Scientist: The site centers on a leucine in a helix of the target, a bacterial glycosyltransferase family 2 protein, and the binder is a nanobody.

Target sequence: MVSIIIPIFNSENFLDDCLKSISNQTFKDIEVICINDGSTDRSSEIVKKYSVLDSRFELIEQTNGGVSSARNRALEAVKGEYICFVDSDDIISENHIATLSLLSKEIFSDMI

Starting nanobody: QVQLVESGGGLVQAGGSLRLSCAASGRTDEIFAMGWFRQAPGKEREIVGAIRFKNGSAYYADSVRGRVTISRDYAQNTVYLQMNSLKPEDTAVYYCAALGEGNHIPGLDDEYWAYWGQGTQVTVSS

The two are predicted to dock like this:
């Protein structure tokens, strides 16, 4: 399982495209930890479109503490074997997580 | 299995209000989310909104934003759809649906919802 961490602050204009790209990954064994860092726009409502409807998505709310605070909060909730950080204003390719997972397994052989 | 039964539909004047209920029975411990869909004559079925069973977090479609509220009664395994300021275009069959727990394909489309009620008619007259 890959844990995807997304810190969020006032990203209403980009966030839906970001979360859609993550939802549509070909690699299905993901958890998505969305940390809303005290946004004042519609960011929280946009995350709920995914977190209410997709059991892989979790929304954690916090008072604004900055990106490092949001990442540290998300790391406390991680359950995945691998961690991937994604910015709330980025769109990742549909094979992005699959590619990272394959490369990690090739570097980390557990067969021995 | 989970069984879902809707109630509360009927005829209402434009600008009026209705409260729909959906009672869940059977293996209700398997429910991740419950939601409401609607299908108007000649249209595809569309989501109205949903509520995550354990934490009460709710999502609403843009077409109904600000006019509907989804709530839950834990003790009765029941969800409600309160609809206000009803318009003739809200006329549809309203369906309750449930998503199961687990690492599932996203429930953005109705094809991923495991359990469905039979529907209740809502008619809004002008």
């Amino acid at each position: 399982m890959v844990s995807i961490i997304i810190p969020i602050f006032n990203s209403e204009n980009f966030l839906d495209d970001c979360l859609k790209s993550i939802s549509n990954q070909t690699f299905k064994d993901i958890e998505v930890i969305c940390i809303n860092d005290g946004s004042t726009d519609r960011s929280s409502e946009i995350v709920k479109k995914y977190s209410v409807l997709d059991s892989r998505f979790e929304l954690i709310e916090q008072t604004n503490g900055g990106v490092s605070s949001a990442r540290n909060r998300a790391l406390e909730a991680v359950k995945g074997e691998y961690i991937c950080f994604v910015d709330s204003d980025d769109i990742i390719s549909e094979n992005h997580i699959a590619t990272l997972s394959l490369l990690s397994k090739e570097i980390f052989s557990d067969m021995i | 299995q989970v069984q879902l039964v809707e109630s509360g539909g009927g005829l209402v004047q434009a600008g009026g209000s209705l409260r729909l209920s959906c009672a869940a029975s059977g293996r209700t411990d398997e429910i991740f989310a419950m939601g409401w869909f609607r299908q108007a004559p000649g249209k595809e079925r569309e989501i109205v909104g949903a509520i995550r069973f354990k934490n009460g977090s709710a999502y609403y479609a843009d077409s109904v934003r600000g006019r509907v509220t989804i709530s839950r009664d834990y003790a009765q395994n029941t969800v409600y759809l309160q609809m206000n300021s009803l318009k003739p275009e809200d006329t549809a069959v309203y369906y309750c649906a449930a998503l199961g727990e687990g690492n599932h394909i996203p429930g953005l489309d109705d094809e991923y919802w495991a359990y469905w009620g039979q529907g209740t008619q809502v008619t809004v007259s002008s």

Numbering runs sequentially along each chain, with no antibody scheme. How do the two meet?

Colleague: Every structure and binding outcome here is computed, and none is measured. That leucine, target Leu53, lies against binder Ile47, Tyr59, Leu99, Leu108 and Trp113. Binder Arg52 hydrogen-bonds to the backbone of target Ser51 and Phe57 and forms a salt bridge with target Glu58. Binder Phe32 rests on target Asp54 and Ser55.

Scientist: Each round mutates the running best nanobody, initially the starting design. What comes of phenylalanine 32 to isoleucine, arginine 52 to isoleucine, glycine 102 to proline and leucine 108 to lysine?

Colleague: A large predicted loss, with no reliable binding pose. Isoleucine cannot supply Arg52's hydrogen bonds or salt bridge, and lysine puts a charge where Leu108 meets target Lys49 and Leu53. Either could matter.

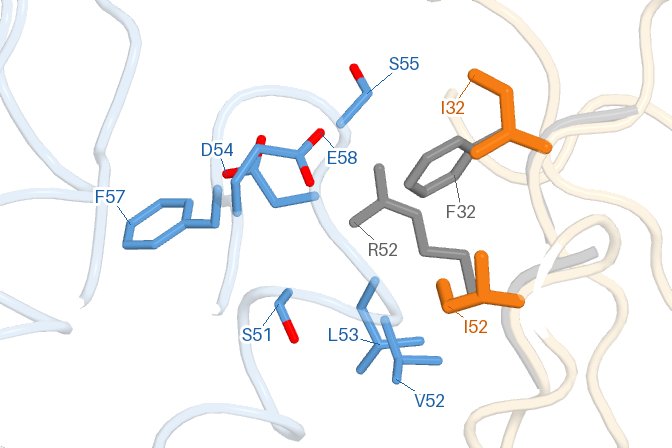
Arginine 52 to isoleucine and phenylalanine 32 to isoleucine are overlaid on the earlier pose, old side chains gray, new ones orange, and target Ser51 through Ser55, Phe57 and Glu58 blue. Only one of the repeated predictions is pictured each time, with dashes for its possible hydrogen bonds; only those that persist from model to model count as bonds in the text.

Scientist: And alanine 50 to arginine, alanine 58 to leucine, histidine 104 to glycine and proline 106 to phenylalanine?

Colleague: These come out far behind in the prediction, and the binder's placement becomes uncertain. All four originals only graze the target. Arginine may be too large and charged for the space beside target Val52 and Leu53.

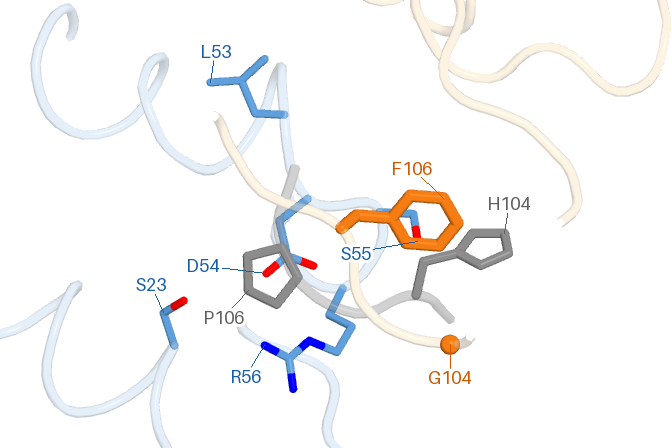
Proline 106 to phenylalanine and histidine 104 to glycine, on the earlier pose, near target Ser23, Leu53 and Arg56.

Scientist: What about alanine 58 to threonine, histidine 104 to tyrosine and proline 106 to leucine?

Colleague: A predicted gain, and all three are carried forward. In CDR3, light touches become firm contacts. Tyr104 lies against target Lys28 and Arg56, whose long carbon stems suit an aromatic ring, and makes a backbone hydrogen bond with Arg56. Leu106 settles against target Lys49, Tyr50 and Leu53, while Thr58 stays marginal. Together these seem to outweigh losing binder Asp62's salt bridge to target Arg42 and binder Tyr59's contact with target Lys48.

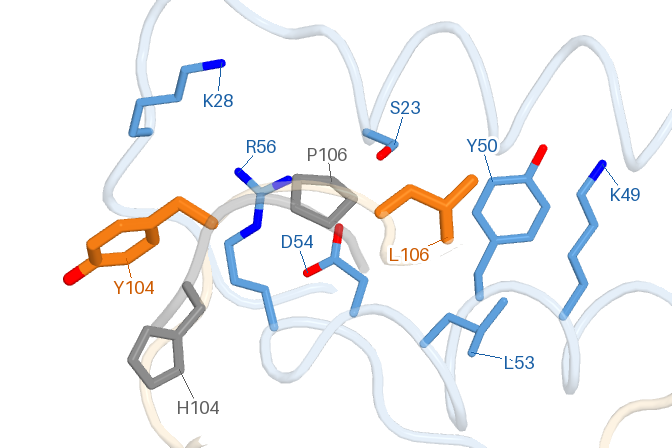
Proline 106 to leucine and histidine 104 to tyrosine, with target Lys28, Tyr50, Leu53 and Arg56.

Scientist: Building on that, tyrosine 59 to arginine, isoleucine 105 to proline and glycine 107 to glutamate?

Colleague: They are computed to be strongly unfavorable, leaving no trustworthy pose. Tyr59 in CDR2 covers target Lys49, Val52 and Leu53, an awkward place for a positive charge. Gly107 bonds backbone to backbone with target Leu53, and proline nearby might distort that loop.

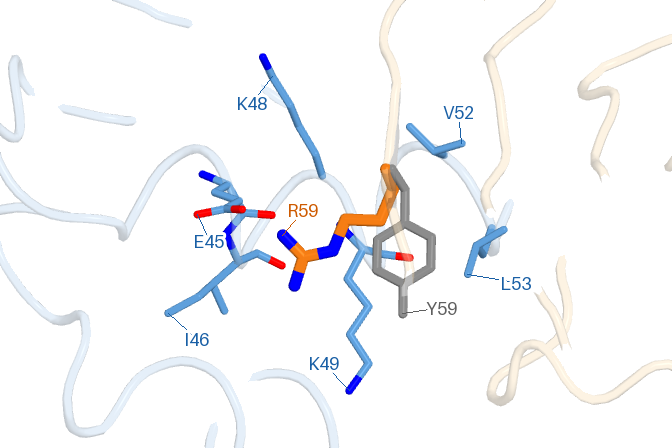
Tyrosine 59 to arginine, on the earlier pose, beside target Lys49, Val52 and Leu53.

Scientist: How about serine 57 to tyrosine, glycine 102 to asparagine and tyrosine 104 to methionine?

Colleague: The set is predicted to be harmless, about level with the running best, and is not kept. Met104 reproduces tyrosine's contacts with target Lys28 and Arg56, suggesting that a ring is not essential. Asn102 still only brushes target Ser55. Tyr57 gains contact with target Lys48 and Leu59, and binder Arg52 adds a hydrogen bond to target Ser51, without net benefit.

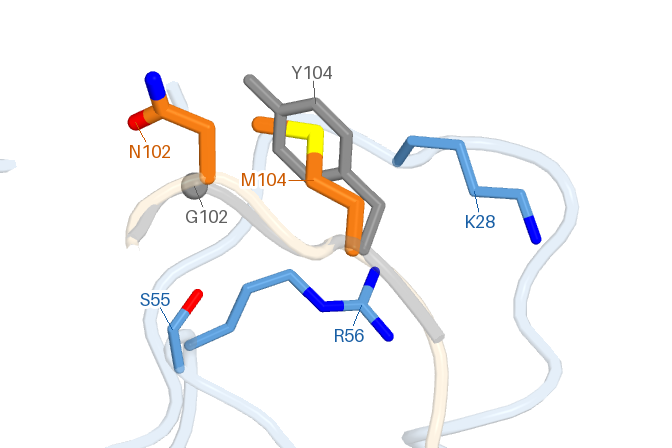
Tyrosine 104 to methionine and glycine 102 to asparagine, with target Lys28, Ser55 and Arg56.

Scientist: Take phenylalanine 32 to isoleucine, tyrosine 104 to phenylalanine, leucine 106 to isoleucine and tryptophan 113 to glutamine.

Colleague: A heavy predicted loss, and the complex no longer settles reliably. Glutamine replaces a broad ring against target Leu53 with a smaller polar group. Isoleucine branches closer to the backbone than leucine, so it may also fit differently against target Tyr50.

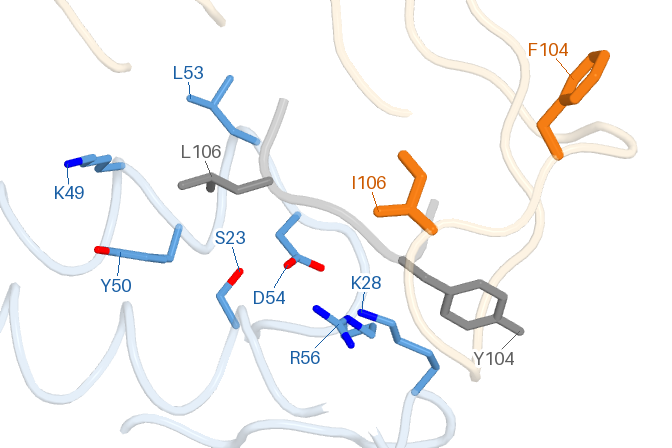
Tyrosine 104 to phenylalanine and leucine 106 to isoleucine, on the earlier pose, near target Lys28, Tyr50 and Arg56.

Scientist: And phenylalanine 32 to histidine, asparagine 55 to aspartate, glycine 100 to leucine and isoleucine 105 to arginine?

Colleague: This comes out ahead in the prediction and becomes the running best. His32 in CDR1 keeps a ring against target Ser55 and adds hydrogen bonds to the backbone of target Ser51 and Val52, which phenylalanine's side chain cannot make. Binder Asp55 has no lasting contact, Leu100 grazes target Ser55, and Arg105 brings a like charge near target Lys28.

Elsewhere, binder Lys54 pairs with target Glu58, Ser57 meets target Lys48, and Gly102 makes a backbone hydrogen bond with target Ser55, while Arg52 loses its bond to target Phe57. Histidine is an appealing explanation, but the credit belongs to the set.

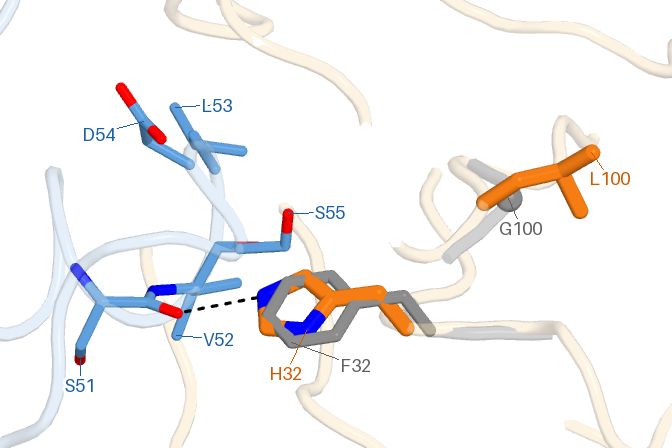
Phenylalanine 32 to histidine and glycine 100 to leucine, with target Ser51, Val52 and Ser55.

Scientist: From there, alanine 33 to methionine, arginine 52 to alanine, arginine 105 to tyrosine and glycine 107 to threonine?

Colleague: They are predicted to be very harmful, with no dependable pose. Alanine cannot replace Arg52's bonds to target Ser51 and Glu58, and threonine may crowd Gly107's approach to target Leu53. Any relief from removing the charge near target Lys28 is hidden.

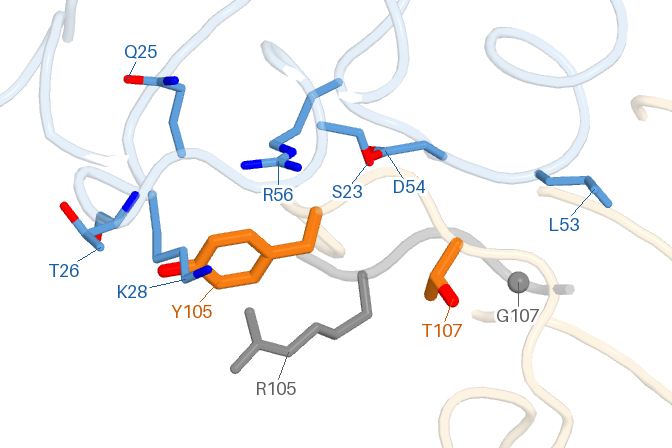
Arginine 105 to tyrosine and glycine 107 to threonine, on the earlier pose, near target Lys28 and Leu53.

Scientist: What of alanine 50 to leucine, arginine 52 to histidine, tyrosine 59 to tryptophan and glutamate 101 to serine?

Colleague: The variant falls far behind in the prediction, its position unresolved. Histidine is shorter than arginine and mostly neutral, a poor substitute opposite target Glu58. Leucine and tryptophan both add bulk around target Val52 and Leu53, where room may be limited.

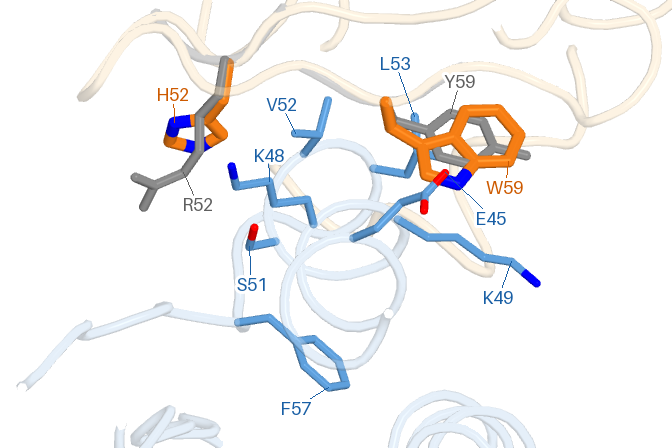
Tyrosine 59 to tryptophan and arginine 52 to histidine, on the earlier pose, by target Ser51, Val52 and Leu53.

Scientist: Consider histidine 32 to glutamate, tyrosine 104 to lysine and arginine 105 to histidine.

Colleague: A large predicted loss, with a shifted pose. Glu32 loses histidine's contacts, plausibly because a carboxylate cannot donate hydrogen bonds to backbone carbonyls. Lys104 still reaches target Arg56 but leaves target Lys28, perhaps repelled, and His105 touches only lightly. The contacts of binder Ser57 and Gly102 also disappear.

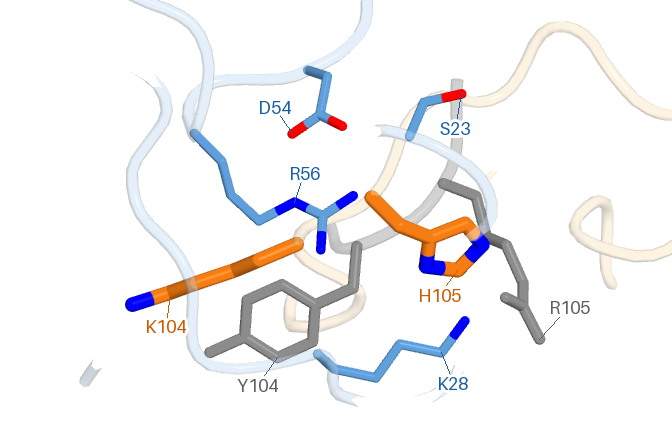
Tyrosine 104 to lysine and arginine 105 to histidine, with target Lys28, Asp54 and Arg56.

Scientist: Then histidine 32 to leucine, alanine 33 to aspartate, tyrosine 59 to arginine and leucine 99 to tyrosine?

Colleague: That is computed to be highly unfavorable, and no convincing pose emerges. Leucine cannot make His32's hydrogen bonds. The other mutations bring charge or bulk to target Val52 and Leu53, which probably prefer close-fitting nonpolar neighbors.

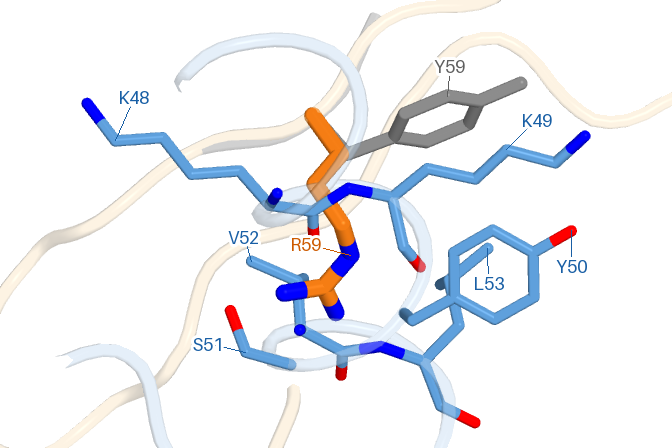
Tyrosine 59 to arginine, on the earlier pose, facing target Lys48 through Leu53.

Scientist: How do alanine 50 to leucine, tyrosine 59 to asparagine and glycine 102 to lysine fare?

Colleague: They land well behind in the prediction, without a reliable placement. Asparagine is probably too short and polar to cover the target helix as Tyr59 does. Lysine could also disturb the loop where Gly102 bonds to target Ser55.

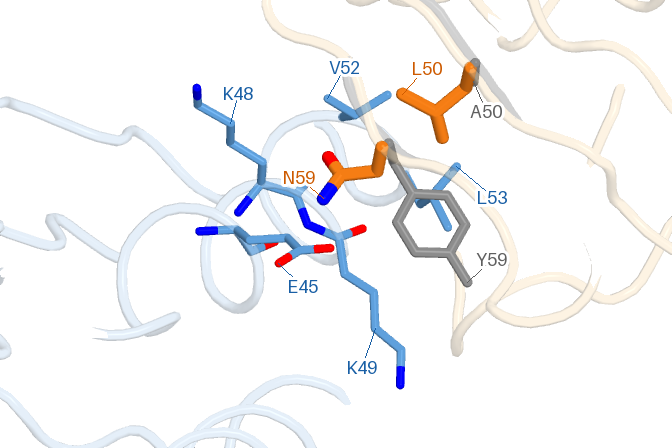
Tyrosine 59 to asparagine and alanine 50 to leucine, on the earlier pose, near target Lys49, Val52 and Leu53.

Scientist: And alanine 50 to serine, tyrosine 104 to phenylalanine and leucine 108 to glutamate?

Colleague: The predicted loss is large. Ser50 keeps alanine's faint contacts, and Phe104 still lies against target Lys28 and Arg56. Glu108 forms a salt bridge with target Lys49 but gives up target Leu53, and binder Ser57 leaves target Lys48. An exposed ion pair may be a poor trade for hydrophobic contact, though that hardly accounts for so large a drop.

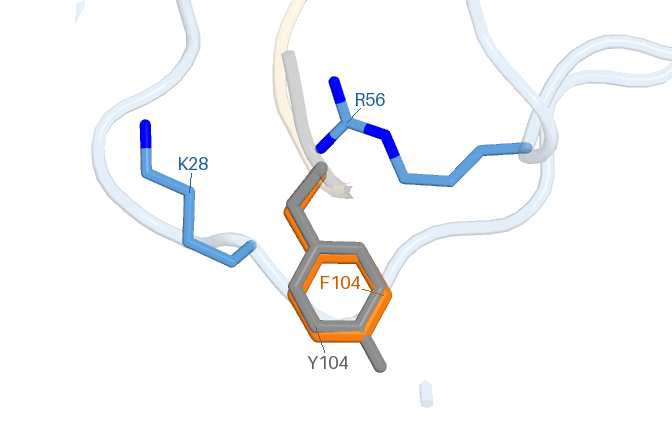
Tyrosine 104 to phenylalanine, with target Lys28 and Arg56.

Scientist: What happens with histidine 32 to tyrosine, serine 57 to leucine, leucine 106 to proline and leucine 108 to glutamate?

Colleague: They are predicted to be harmful, though less severely. Tyr32 keeps the bond to target Ser51 and adds contact with target Asp54, but loses the bond to Val52. Leu57 gains contact with target Val52. Pro106 no longer holds the target, Glu108 touches only target Lys49, and Gly102's bond goes. Uncovering target Leu53 is a plausible cost.

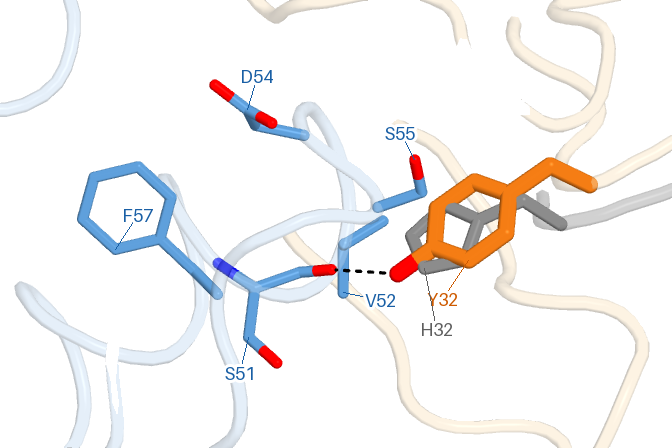
Histidine 32 to tyrosine, with target Ser51, Val52, Asp54 and Ser55.

Scientist: Now threonine 58 to tryptophan, tyrosine 104 to glutamine, leucine 106 to tyrosine and glycine 107 to tyrosine?

Colleague: A steep predicted loss, with the pose in doubt. Large rings replace smaller residues, including the glycine right against target Leu53, so crowding is a reasonable guess. Glutamine also offers less nonpolar surface to target Lys28 and Arg56.

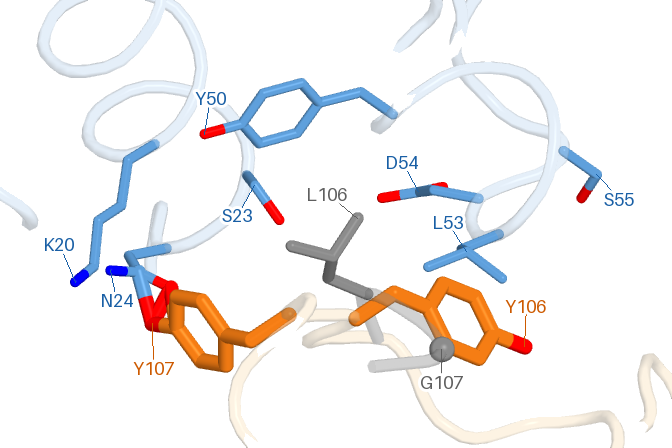
Leucine 106 to tyrosine and glycine 107 to tyrosine, with target Ser23, Tyr50 and Leu53.

Scientist: What about tyrosine 104 to leucine, leucine 106 to isoleucine and leucine 108 to phenylalanine?

Colleague: They are computed to be very unfavorable, and the binder finds no secure position. All three replacements are hydrophobic, which suggests that CDR3 needs particular shapes against target Lys49, Tyr50, Leu53 or Arg56, beyond simply being nonpolar.

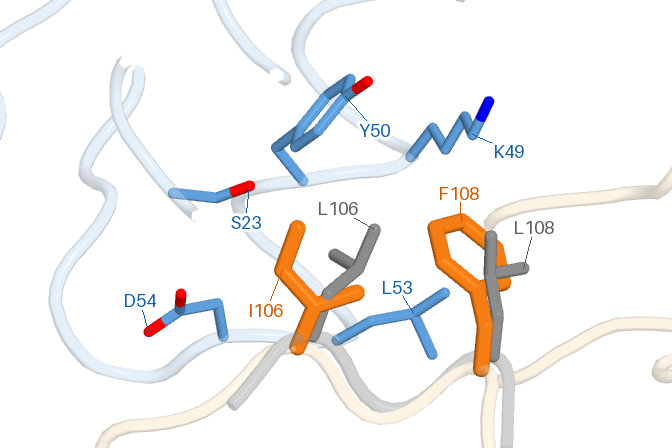
Leucine 106 to isoleucine and leucine 108 to phenylalanine, with target Lys49, Tyr50 and Leu53.

Scientist: And asparagine 103 to isoleucine, arginine 105 to glycine and glycine 107 to asparagine?

Colleague: These finish far behind in the prediction. Ile103 loses the backbone bond to target Ser55, and Leu108 leaves target Lys49. Yet Asn107 still bonds to target Leu53, Gly105 bonds to target Asp54, Leu106 gains target Ser23 and Lys49, and Asp62 regains target Arg42. The contacts do not explain the result.

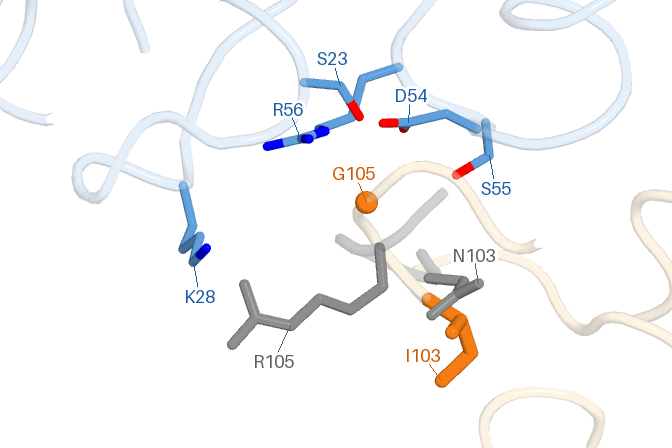
Arginine 105 to glycine and asparagine 103 to isoleucine, with target Lys28, Asp54 and Ser55.

Scientist: How about alanine 50 to leucine, arginine 52 to serine and tyrosine 59 to asparagine?

Colleague: The combination is predicted to be severely harmful, yielding no credible pose. It shortens both Arg52 and Tyr59, probably leaving CDR2 unable to reach target Glu58 or cover target Val52.

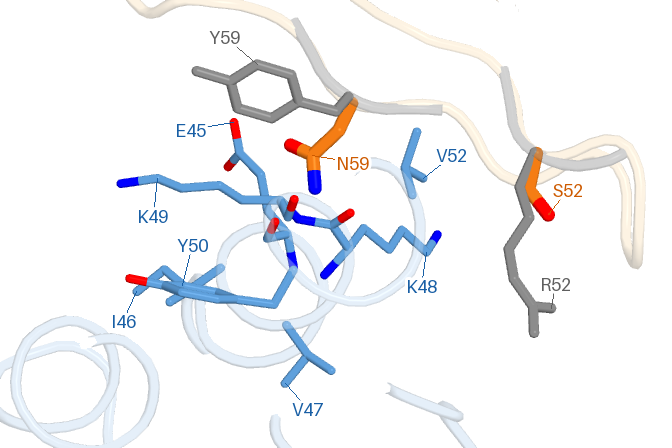
Tyrosine 59 to asparagine and arginine 52 to serine, on the earlier pose, near target Lys48, Lys49 and Val52.

Scientist: And histidine 32 to lysine, isoleucine 51 to tryptophan and tyrosine 59 to glutamine?

Colleague: A large predicted loss, with no settled pose. Flexible polar chains replace the rings at target Ser55 and Leu53, and tryptophan may not fit where Ile51 only skims target Val52. Their separate effects are unknown.

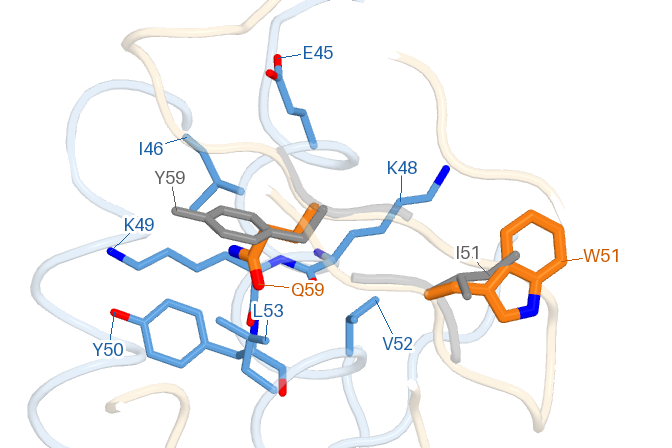
Tyrosine 59 to glutamine and isoleucine 51 to tryptophan, on the earlier pose, near target Lys49, Val52 and Leu53.

Scientist: Which design is best overall?

Colleague: The one carrying His32, Asp55, Thr58, Leu100, Tyr104, Arg105 and Leu106. It comes out far ahead of the start in the prediction, with a confidently modelled interface.

Final nanobody: QVQLVESGGGLVQAGGSLRLSCAASGRTDEIHAMGWFRQAPGKEREIVGAIRFKDGSTYYADSVRGRVTISRDYAQNTVYLQMNSLKPEDTAVYYCAALLEGNYRLGLDDEYWAYWGQGTQVTVSS

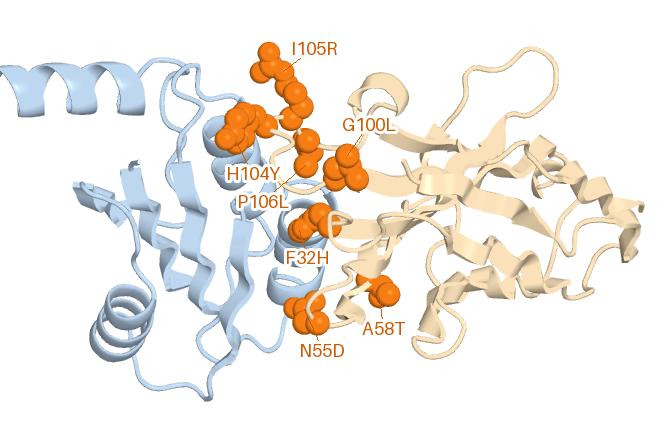
The whole final complex, with the target pale blue, the binder pale orange and side chains that differ from the start as orange spheres.

Scientist: So what does this target want from a binder?

Colleague: The predictions favor a fitted hydrophobic surround for target Leu53, made from binder Ile47, Tyr59, Leu99, Leu106, Leu108 and Trp113, with Gly107 bonding to its backbone. Around it, they favor hydrogen-bond donors like binder His32 and Arg52 for the target backbone at Ser51 and Val52, and positive residues like binder Arg52, Lys54 and Arg65 opposite target Glu58 and Glu45. Binder position 104 suits tyrosine, or perhaps methionine, against target Lys28 and Arg56, while Gly102 and Asn103 supply backbone bonds with target Ser55.

They disfavor sets that replace binder Arg52, Tyr59 or Gly107, enlarge Ala50, or put a charge at position 108. Because the mutations always come in groups, each of these preferences is an inference.